# Side-chain edits at an antibody interface with a Paenibacillus protein

The starting design is an antibody Fv whose VH and VL domains sit against a largely helical surface of a nucleotidyltransferase domain-containing protein from Paenibacillus. All structures and binding outcomes here are predicted by computation rather than measured.

Target sequence: MRSSEISNLNFLVEKEKLALAEVLHRIEGPFKVREAILFGSKARGDFEQESDIDLLVLTELEDHPENRHYLSDMLFDVNPCYEPPISVTYFNKDDWDSGKVLPTFKSNVLKDGVQVVF

Starting design: VH: QITLKESGPTLVKPTQTLTLTCTFSGFSMSTSEVEVSWIRQPPGKALEWLALIFWNGFTGNNPSLKSRLTVTKDTSKNQVVLTMTNMDPVDTATYYCARSKSFTSFAYWGQGTLVTVSS VL: DIQMTQSPSSLSTSVGDRVTITCRASQGISIYVAWYQQKPGKAPKLLIYEAKTLQSGVASRFSGSGSGTDFTFTISSLQPEDVATYFCQQMKRGSATFGQGTKLEIK

The two are predicted to dock like this:
Amino acid sequence: MRSSEISNLNFLVEKEKLALAEVLHRIEGPFKVREAILFGSKARGDFEQESDIDLLVLTELEDHPENRHYLSDMLFDVNPCYEPPISVTYFNKDDWDSGKVLPTFKSNVLKDGVQVVF
Amino acid sequence: QITLKESGPTLVKPTQTLTLTCTFSGFSMSTSEVEVSWIRQPPGKALEWLALIFWNGFTGNNPSLKSRLTVTKDTSKNQVVLTMTNMDPVDTATYYCARSKSFTSFAYWGQGTLVTVSS
Amino acid sequence: DIQMTQSPSSLSTSVGDRVTITCRASQGISIYVAWYQQKPGKAPKLLIYEAKTLQSGVASRFSGSGSGTDFTFTISSLQPEDVATYFCQQMKRGSATFGQGTKLEIK
């Protein structure tokens, strides 16, 4: 899986890079984000102009409704300011590493994803 | 009206542990997605950020000091507590607590408390 | 660990003059810079956040600009009450770092 700083993500336009940076800035601390990975059509290079930006974050948080509510509320505030919308999926890093994630999903992310340096 | 106030000892001896309490009003960490930080300033010197605690209880620490620092909160009392171990005369400073939102800036500060470390 | 290099360290100028203070970050921090004013014996006061956004209640003669690594703070027309020390500050990656400060005096 290749790695890139946000400024060097050539498949994103400047407004998309700004949106990605803002989302990561807001969640890095309260989620204790350890890794961020772009996946989906944008990362594969088979995207349309209006395709969502699919972001996976590996965190120290466990899955919990309060964390999903925070994320939903934050994206509701950010996404109207930027087009296209950012979709965020999060997992606990230890769960990810230990295989408590669907093997097909993890395999596709590792194959096609771009690790974000932020 | 948002206010913060630092309290604790003003004189400690070398090697002792400092415990400071930030008591705040006008907001609650149970209903606001905010952070409370500890920041110090040695006399005549620059500000140095020490640590923070987020509303969800996660913390961040200055890497150069992280082994000495603990930050906790008591949301029901509107308090954040800093514990700093193994105090030394170079730790003499005014200690502030401050609030931020979305980790962007410190808009609200306490008045500060001077802590002197000497034998 | 992100260092903030602020310049100049001190500045003496006249009422009505334009004042410019700069900060450079050791790595890219996007727009996550704030500027503070501090008078002797007082806590810092937030003037500018997110590089260019004026804090509520702050006079319009204060402004900020920049992104990435290079940031500028400006007082368009210096007033007597602006005698203070000014600090830049970054907030990124769950930590904060302050510049060393610029002491501003009037000739």
């Amino acid at each position: 899986m290749r790695s890139s700083e946000i400024s060097n993500l050539n498949f994103l336009v400047e407004k998309e890079k700004l949106a990605l940076a803002e989302v990561l800035h807001r969640i890095e601390g309260p989620f204790k984000v350890r890794e961020a990975i772009l996946f989906g059509s944008k990362a594969r290079g088979d995207f349309e102009q209006e395709s969502d930006i699919d972001l996976l974050v590996l965190t120290e948080l466990e899955d919990h409704p309060e964390n999903r509510h925070y994320l939903s509320d934050m994206l509701f505030d950010v996404n109207p300011c930027y087009e296209p919308p950012i979709s965020v999926t999060y997992f606990n890093k230890d769960d990810w590493d230990s295989g408590k994630v669907l093997p097909t999903f993890k395999s596709n992310v590792l194959k096609d994803g771009v690790q974000v340096v932020f | 009206q948002i206010t913060l106030k630092e309290s604790g000892p003003t004189l400690v001896k070398p090697t002792q542990t400092l415990t400071l309490t930030c008591t705040f009003s006008g907001f609650s960490m149970s209903t606001s997605e905010v952070e409370v930080s500890w920041i110090r300033q040695p006399p005549g010197k620059a500000l140095e950020w020490l640590a923070l605690i987020f509303w969800n209880g996660f913390t961040g620490n200055n890497p150069s000091l992280k082994s000495r620092l603990t930050v906790t909160k008591d949301t029901s009392k509107n308090q954040v507590v800093l514990t700093m171990t193994n105090m030394d005369p170079v730790d003499t400073a005014t200690y502030y607590c401050a609030r931020s939102k979305s980790f962007t800036s410190f808009a609200y500060w306490g008045q500060g408390t001077l802590v002197t470390v000497s034998s | 660990d992100i260092q903030m290099t602020q310049s100049p360290s001190s500045l003496s100028t006249s009422v009505g003059d334009r004042v410019t203070i700069t900060c450079r970050a050791s790595q890219g921090i996007s727009i996550y810079v704030a500027w503070y004013q501090q008078k002797p014996g007082k806590a810092p006061k937030l003037l500018i956040y997110e590089a260019k956004t004026l804090q509520s209640g702050v006079a319009s003669r204060f402004s900020g600009s920049g992104s990435g690594t290079d940031f500028t703070f400006t007082i368009s027309s210096l007033q007597p009450e602006d005698v203070a020390t000014y600090f830049c500050q970054q907030m990124k990656r769950g930590s904060a770092t302050f510049g060393q400060g610029t002491k501003l005096e009037i000739k």

Numbering runs sequentially along each chain, without an antibody numbering scheme. Binder residues are marked VH or VL.

CDR-H2 gathers around target Pro30: VH Phe54 and VH Trp55 lie against it, VH Asn56 hydrogen-bonds to its backbone, and VH Phe58 covers neighbouring residues. VH Glu33 meets target Tyr70. Elsewhere, VH Phe103 and VL Tyr32 engage target His25, while VL Arg93 reaches target Glu28 and Phe118. Each variant is built on, and compared with, the best design so far, called the parent.

## 1. VL Tyr32Trp and VL Arg93Lys

VL Tyr32, in CDR-L1, rests on target His25. VL Arg93, in CDR-L3, touches and hydrogen-bonds to target Glu28 and Phe118. With both edits, the predicted interface is better than the parent's, and both are carried forward.

VL Trp32 spans target Glu22 and His25, while VL Lys93 keeps both hydrogen bonds but loses the packing against target Phe118. The broader ring may help, but the paired edits cannot be credited separately.

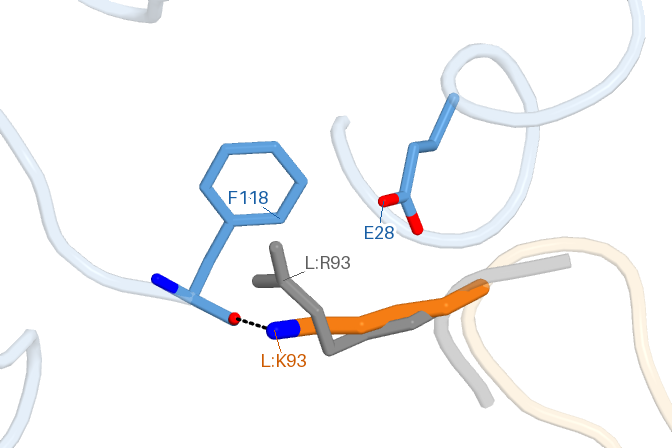
VL Arg93Lys beside target Glu28 and Phe118, with the old side chain gray, the new one orange and target residues blue. Here and below, any dashes link polar atoms that lie close in one sampled model; some don't hold up in repeat predictions, and the text doesn't count them.

## 2. VH Asn56Glu

VH Asn56 hydrogen-bonds to the backbone of target Pro30. Here glutamate sharply lowers predicted binding.

The variant cannot be placed reliably on the target. An amide can donate a hydrogen bond to a backbone carbonyl and a carboxylate cannot, which may explain the loss.

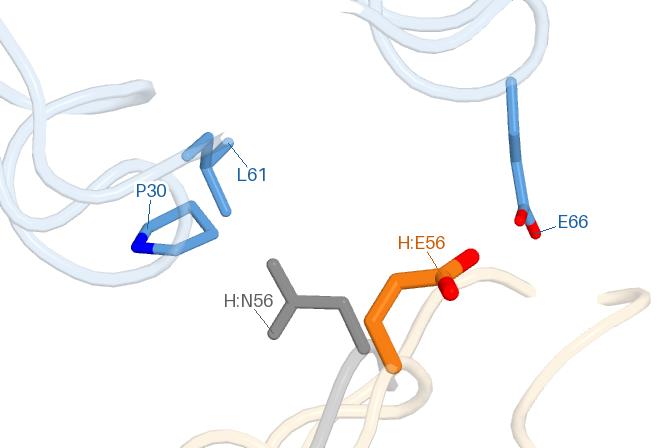
VH Asn56Glu, laid onto the parent's pose, with target Pro30, Leu61 and Glu66.

## 3. VH Phe58His

VH Phe58 lies against target Phe31, Lys32 and Leu61. With histidine, the design is predicted to rank alongside the parent, which is retained.

VH His58 touches target Lys32 and Leu61 and hydrogen-bonds to the target Pro30 backbone. VH Trp55 gains contact with target Glu66, but VL Glu50 approaches the like-charged target Glu22. The gains and losses may cancel.

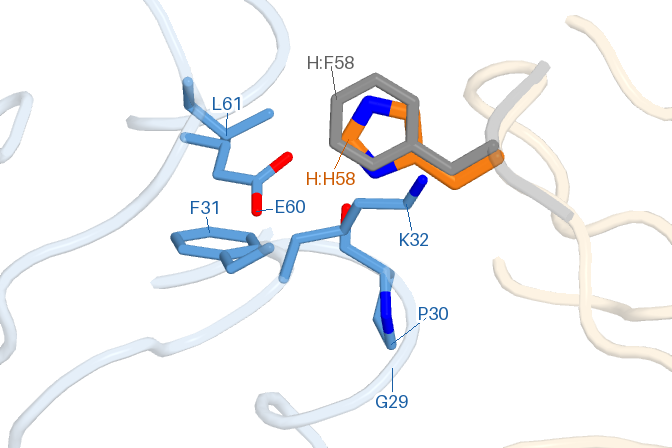
VH Phe58His among target Pro30, Phe31, Lys32 and Leu61.

## 4. VH Ser102Pro

VH Ser102, in CDR-H3, only grazes target His25 and Arg26. With proline introduced, predicted affinity falls steeply.

No dependable pose emerges. Proline restricts the backbone and removes its amide hydrogen, so it may distort the loop that presents VH Phe103 to the target.

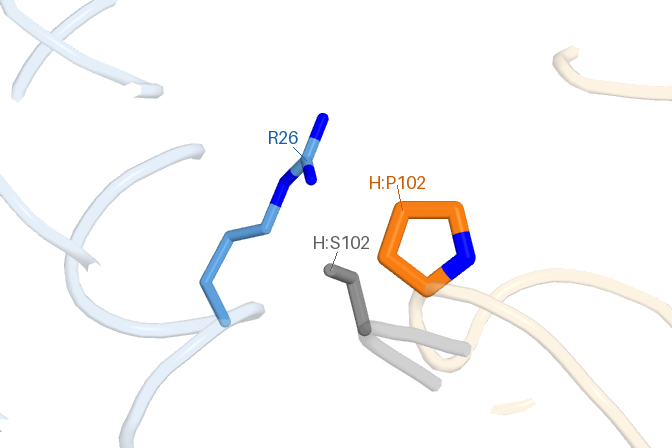
VH Ser102Pro next to target Arg26.

## 5. VH Asn56Tyr and VH Ser102Ala

These edits replace VH Asn56, bonded to target Pro30, and VH Ser102, at the edge of target His25 and Arg26. The modelled interface is far worse than the parent's.

The binding arrangement is uncertain. Either the bulky tyrosine or the missing serine hydroxyl could contribute, and this variant cannot separate them.

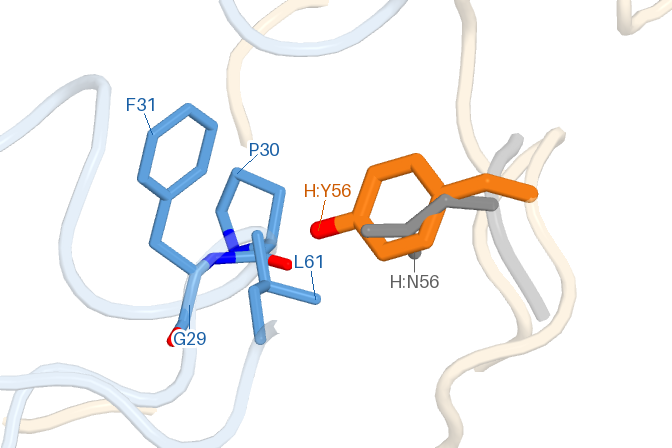
VH Asn56Tyr, laid onto the parent's pose, with target Gly29, Pro30, Phe31 and Leu61.

## 6. VH Phe54Met

VH Phe54 covers target Gly29 and Pro30. Methionine here greatly lowers computed binding.

Its contacts cannot be assigned with confidence. Glycine leaves backbone exposed and proline offers a ring, a surface that probably suits a flat aromatic group better than a flexible chain.

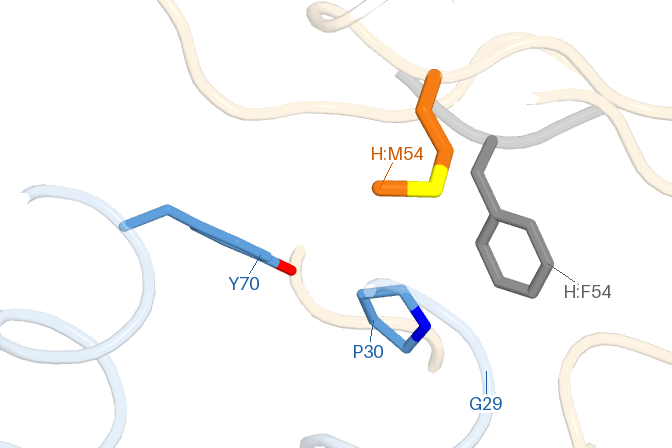
VH Phe54Met with target Gly29, Pro30 and Tyr70.

## 7. VH Phe58Val

Valine replaces the ring that contacts target Phe31, Lys32 and Leu61. The variant is predicted to rank above the parent and takes its place.

VH Val58 trades target Phe31 for Pro30 while keeping the other two contacts, although VH Thr59 loses a backbone hydrogen bond to target Lys32. A compact nonpolar group may fit more closely here than a ring.

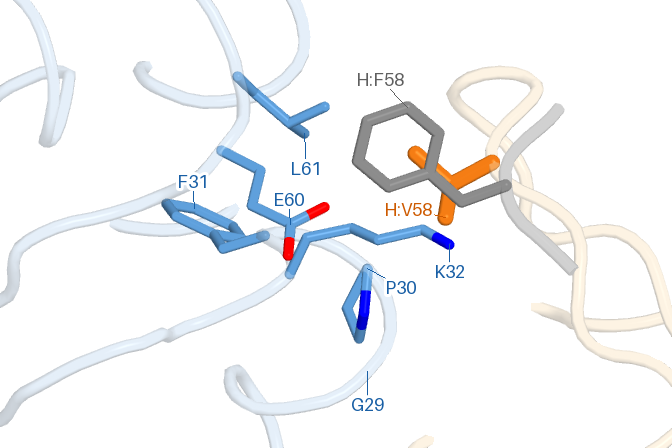
VH Phe58Val among target Pro30, Phe31, Lys32 and Leu61.

## 8. VH Asn56Tyr

Tyrosine now replaces the asparagine bonded to target Pro30, with no accompanying edit. Expected affinity drops sharply.

Again there is no reliable pose. Tyrosine alone is enough for a large loss, perhaps because it cannot fit where the short amide does. Variant 5 therefore says little about VH Ser102Ala.

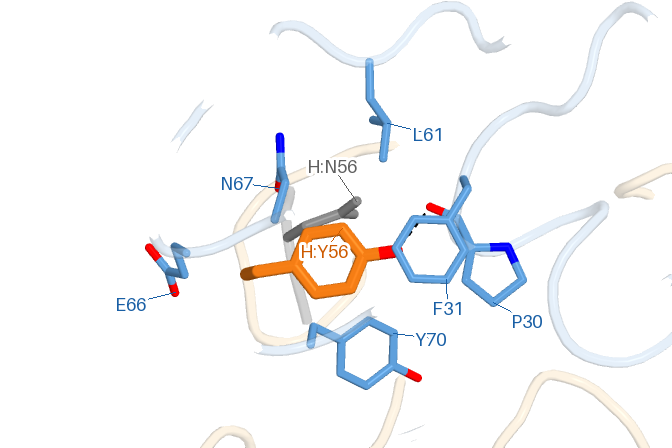
VH Asn56Tyr near target Pro30, Phe31, Leu61, Glu66, Asn67 and Tyr70.

## 9. VH Phe103Asn

VH Phe103 hydrogen-bonds to target His25 through its own backbone. The predicted interface with asparagine is about equal to the parent's, and the edit is not kept.

The backbone bond survives, and VH Asn103 adds packing against target His25 and a bond to its backbone. These additions bring no clear benefit, suggesting that this position works mainly through its main chain.

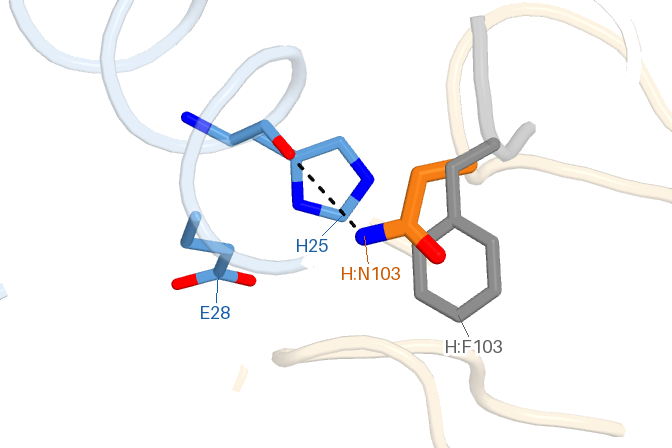
VH Phe103Asn beside target His25 and Glu28.

## 10. VH Asn56Pro and VL Lys92Arg

VH Asn56 bonds to target Pro30, whereas VL Lys92, in CDR-L3, merely brushes target His25 and Phe118. Together the edits strongly lower predicted binding.

The complex has no trustworthy geometry. Proline cannot supply the asparagine's hydrogen bond, which fits the other losses at VH position 56, but the arginine's share is unknown.

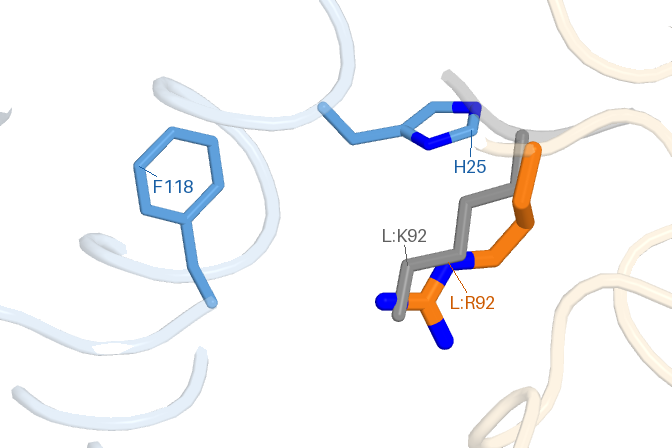
VL Lys92Arg, laid onto the parent's pose, with target His25 and Phe118.

## 11. VH Glu33Trp

VH Glu33, in CDR-H1, leans on target Tyr70. With tryptophan, the design ranks above the parent in predicted binding and becomes the new parent.

VH Trp33 lies along target Glu66, His69, Tyr70 and Asp73, hydrogen-bonding to the last. VH Trp55 also gains contact with target Glu66. The indole probably helps by covering more of the helix and replacing a negative charge near two acids with a hydrogen-bond donor.

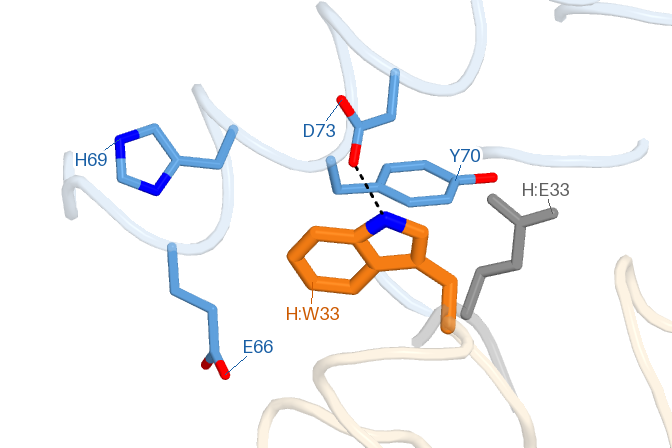
VH Glu33Trp against target Glu66, His69, Tyr70 and Asp73.

## 12. VL Lys93Arg

In this parent, VL Lys93 simply rests against target Glu28. With arginine restored, modelled affinity holds steady, so lysine stays.

VL Arg93 keeps that contact and adds a hydrogen bond to the target Phe118 backbone. The tie hints that VL Tyr32Trp mattered more in variant 1, though the surrounding design has since changed.

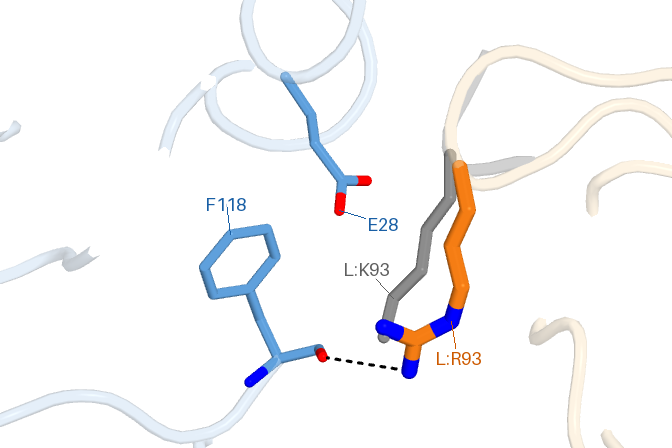
VL Lys93Arg with target Glu28 and Phe118.

## 13. VH Phe54Ile

Isoleucine replaces the ring over target Gly29 and Pro30. The computed interface is much worse than the parent's.

VH Ile54 still touches both residues, and VH Phe103 gains contact with target Pro30. However, VH Val58 loses its contact with that proline, and VH Asn56 loses a hydrogen bond to target Asn67. Taken with the methionine result, this suggests that hydrophobicity is insufficient and that the flat ring helps seat the whole loop.

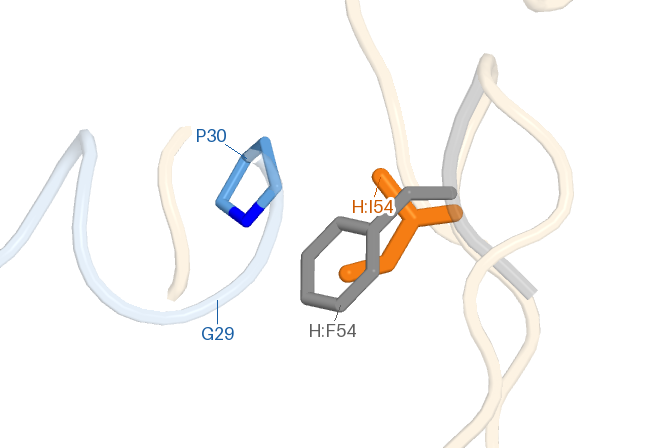
VH Phe54Ile over target Gly29 and Pro30.

## 14. VH Val58Asp

VH Val58 now contacts target Pro30 and Lys32. Aspartate here lowers predicted binding by a wide margin.

VH Asp58 retains only target Lys32. New hydrogen bonds from VL Trp32 to target His25 and from the VL Lys93 backbone to target Glu28 do not compensate. The likely costs are lost packing and a charge partly stripped of water, despite the nearby lysine.

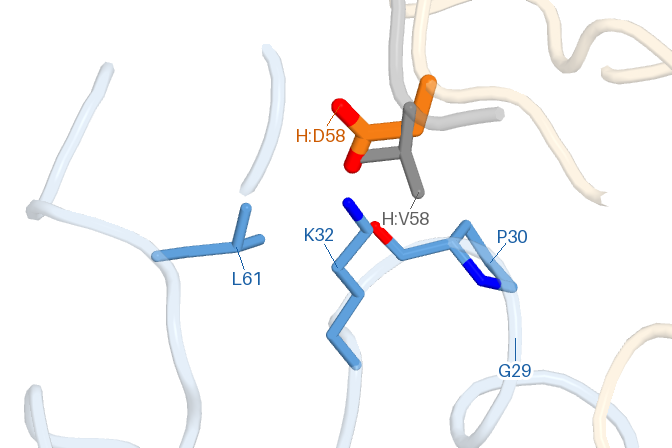
VH Val58Asp near target Gly29, Pro30, Lys32 and Leu61.

## 15. VH Trp33Gly

VH Trp33 spans target Glu66, His69, Tyr70 and Asp73. With glycine, the design is expected to rank far below the parent.

VH Gly33 scarcely reaches target Tyr70. VH Val58 picks up target Leu61 and the VL Lys93 backbone bonds to target Glu28, but these apparently cannot replace the indole's packing and hydrogen bond.

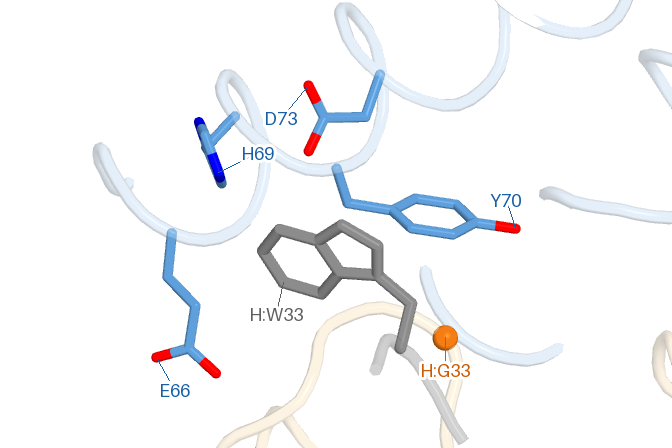
VH Trp33Gly facing target Glu66, His69, Tyr70 and Asp73.

## 16. VH Trp33Gly and VL Trp32Tyr

VH Trp33 covers the helix around target Tyr70, and VL Trp32 covers target Glu22 and His25. With both replaced, predicted affinity falls greatly.

VH Gly33 again makes almost no contact, while VL Tyr32 lies on target His25 and hydrogen-bonds to target Glu22. Glycine alone already produces a large loss, so the tyrosine's effect remains unresolved.

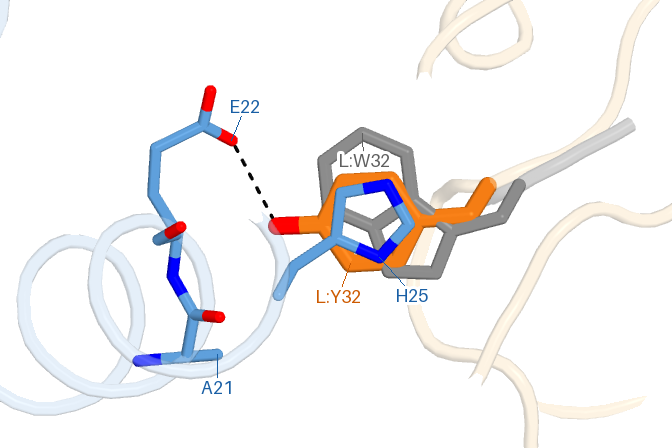
VL Trp32Tyr beside target Ala21, Glu22 and His25.

## 17. VL Lys93His

VL Lys93 sits against target Glu28. With histidine, the predicted interface roughly matches the parent's, and the parent is retained.

VL His93 both touches and hydrogen-bonds to target Glu28, and VL Trp32 gains a bond to target His25. Lysine, arginine and histidine all preserve the glutamate contact, which may explain their similar results.

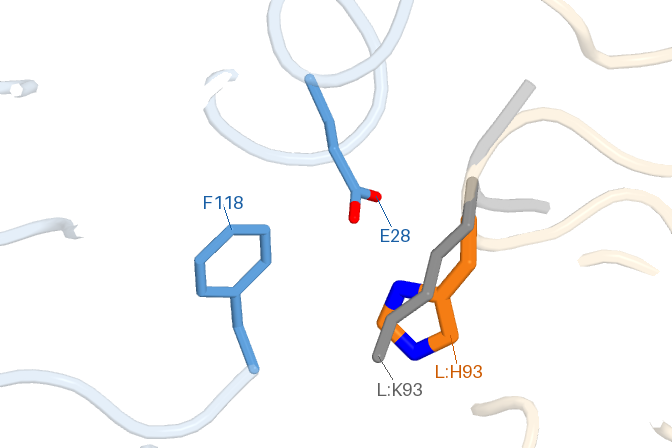
VL Lys93His with target Glu28 and Phe118.

## What the target favors

The best design overall is variant 11, which carries VH Glu33Trp, VH Phe58Val, VL Tyr32Trp and VL Arg93Lys. Its interface is confidently modelled, and its predicted binding is far better than that of the starting design.

Final design: VH: QITLKESGPTLVKPTQTLTLTCTFSGFSMSTSWVEVSWIRQPPGKALEWLALIFWNGVTGNNPSLKSRLTVTKDTSKNQVVLTMTNMDPVDTATYYCARSKSFTSFAYWGQGTLVTVSS VL: DIQMTQSPSSLSTSVGDRVTITCRASQGISIWVAWYQQKPGKAPKLLIYEAKTLQSGVASRFSGSGSGTDFTFTISSLQPEDVATYFCQQMKKGSATFGQGTKLEIK

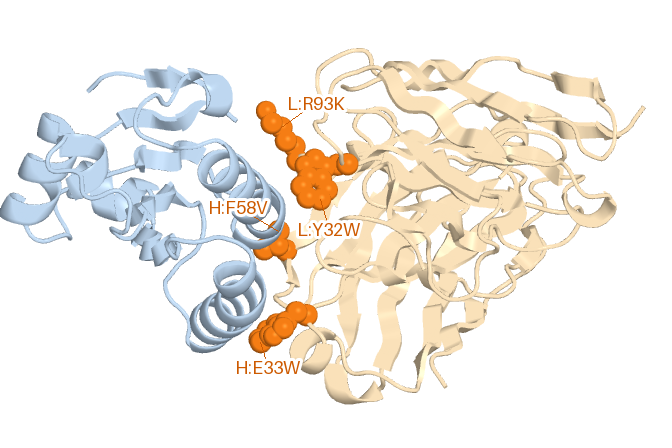
The whole final complex, with the target pale blue, the binder pale orange and side chains that differ from the start as orange spheres.

The predictions favor a closely fitted CDR-H2 around target Pro30: an aromatic ring at VH 54, a short amide at VH 56 that bonds to target Pro30 and Asn67, and a compact nonpolar side chain at VH 58. VH Trp55 packs broadly beside them, though it is never varied. At VH 33 they favor tryptophan, which covers the helix around target Tyr70 and bonds to target Asp73.

Tryptophan at VL 32 appears to suit target Glu22 and His25, although its contribution is never isolated. VL 93 accepts lysine, arginine or histidine, and VH 103 accepts phenylalanine or asparagine. Extra hydrogen bonds at these two positions bring no clear predicted gain.

The predictions disfavor methionine or isoleucine at VH 54, replacing the asparagine at VH 56, aspartate at VH 58, proline at VH 102 and removing the side chain at VH 33.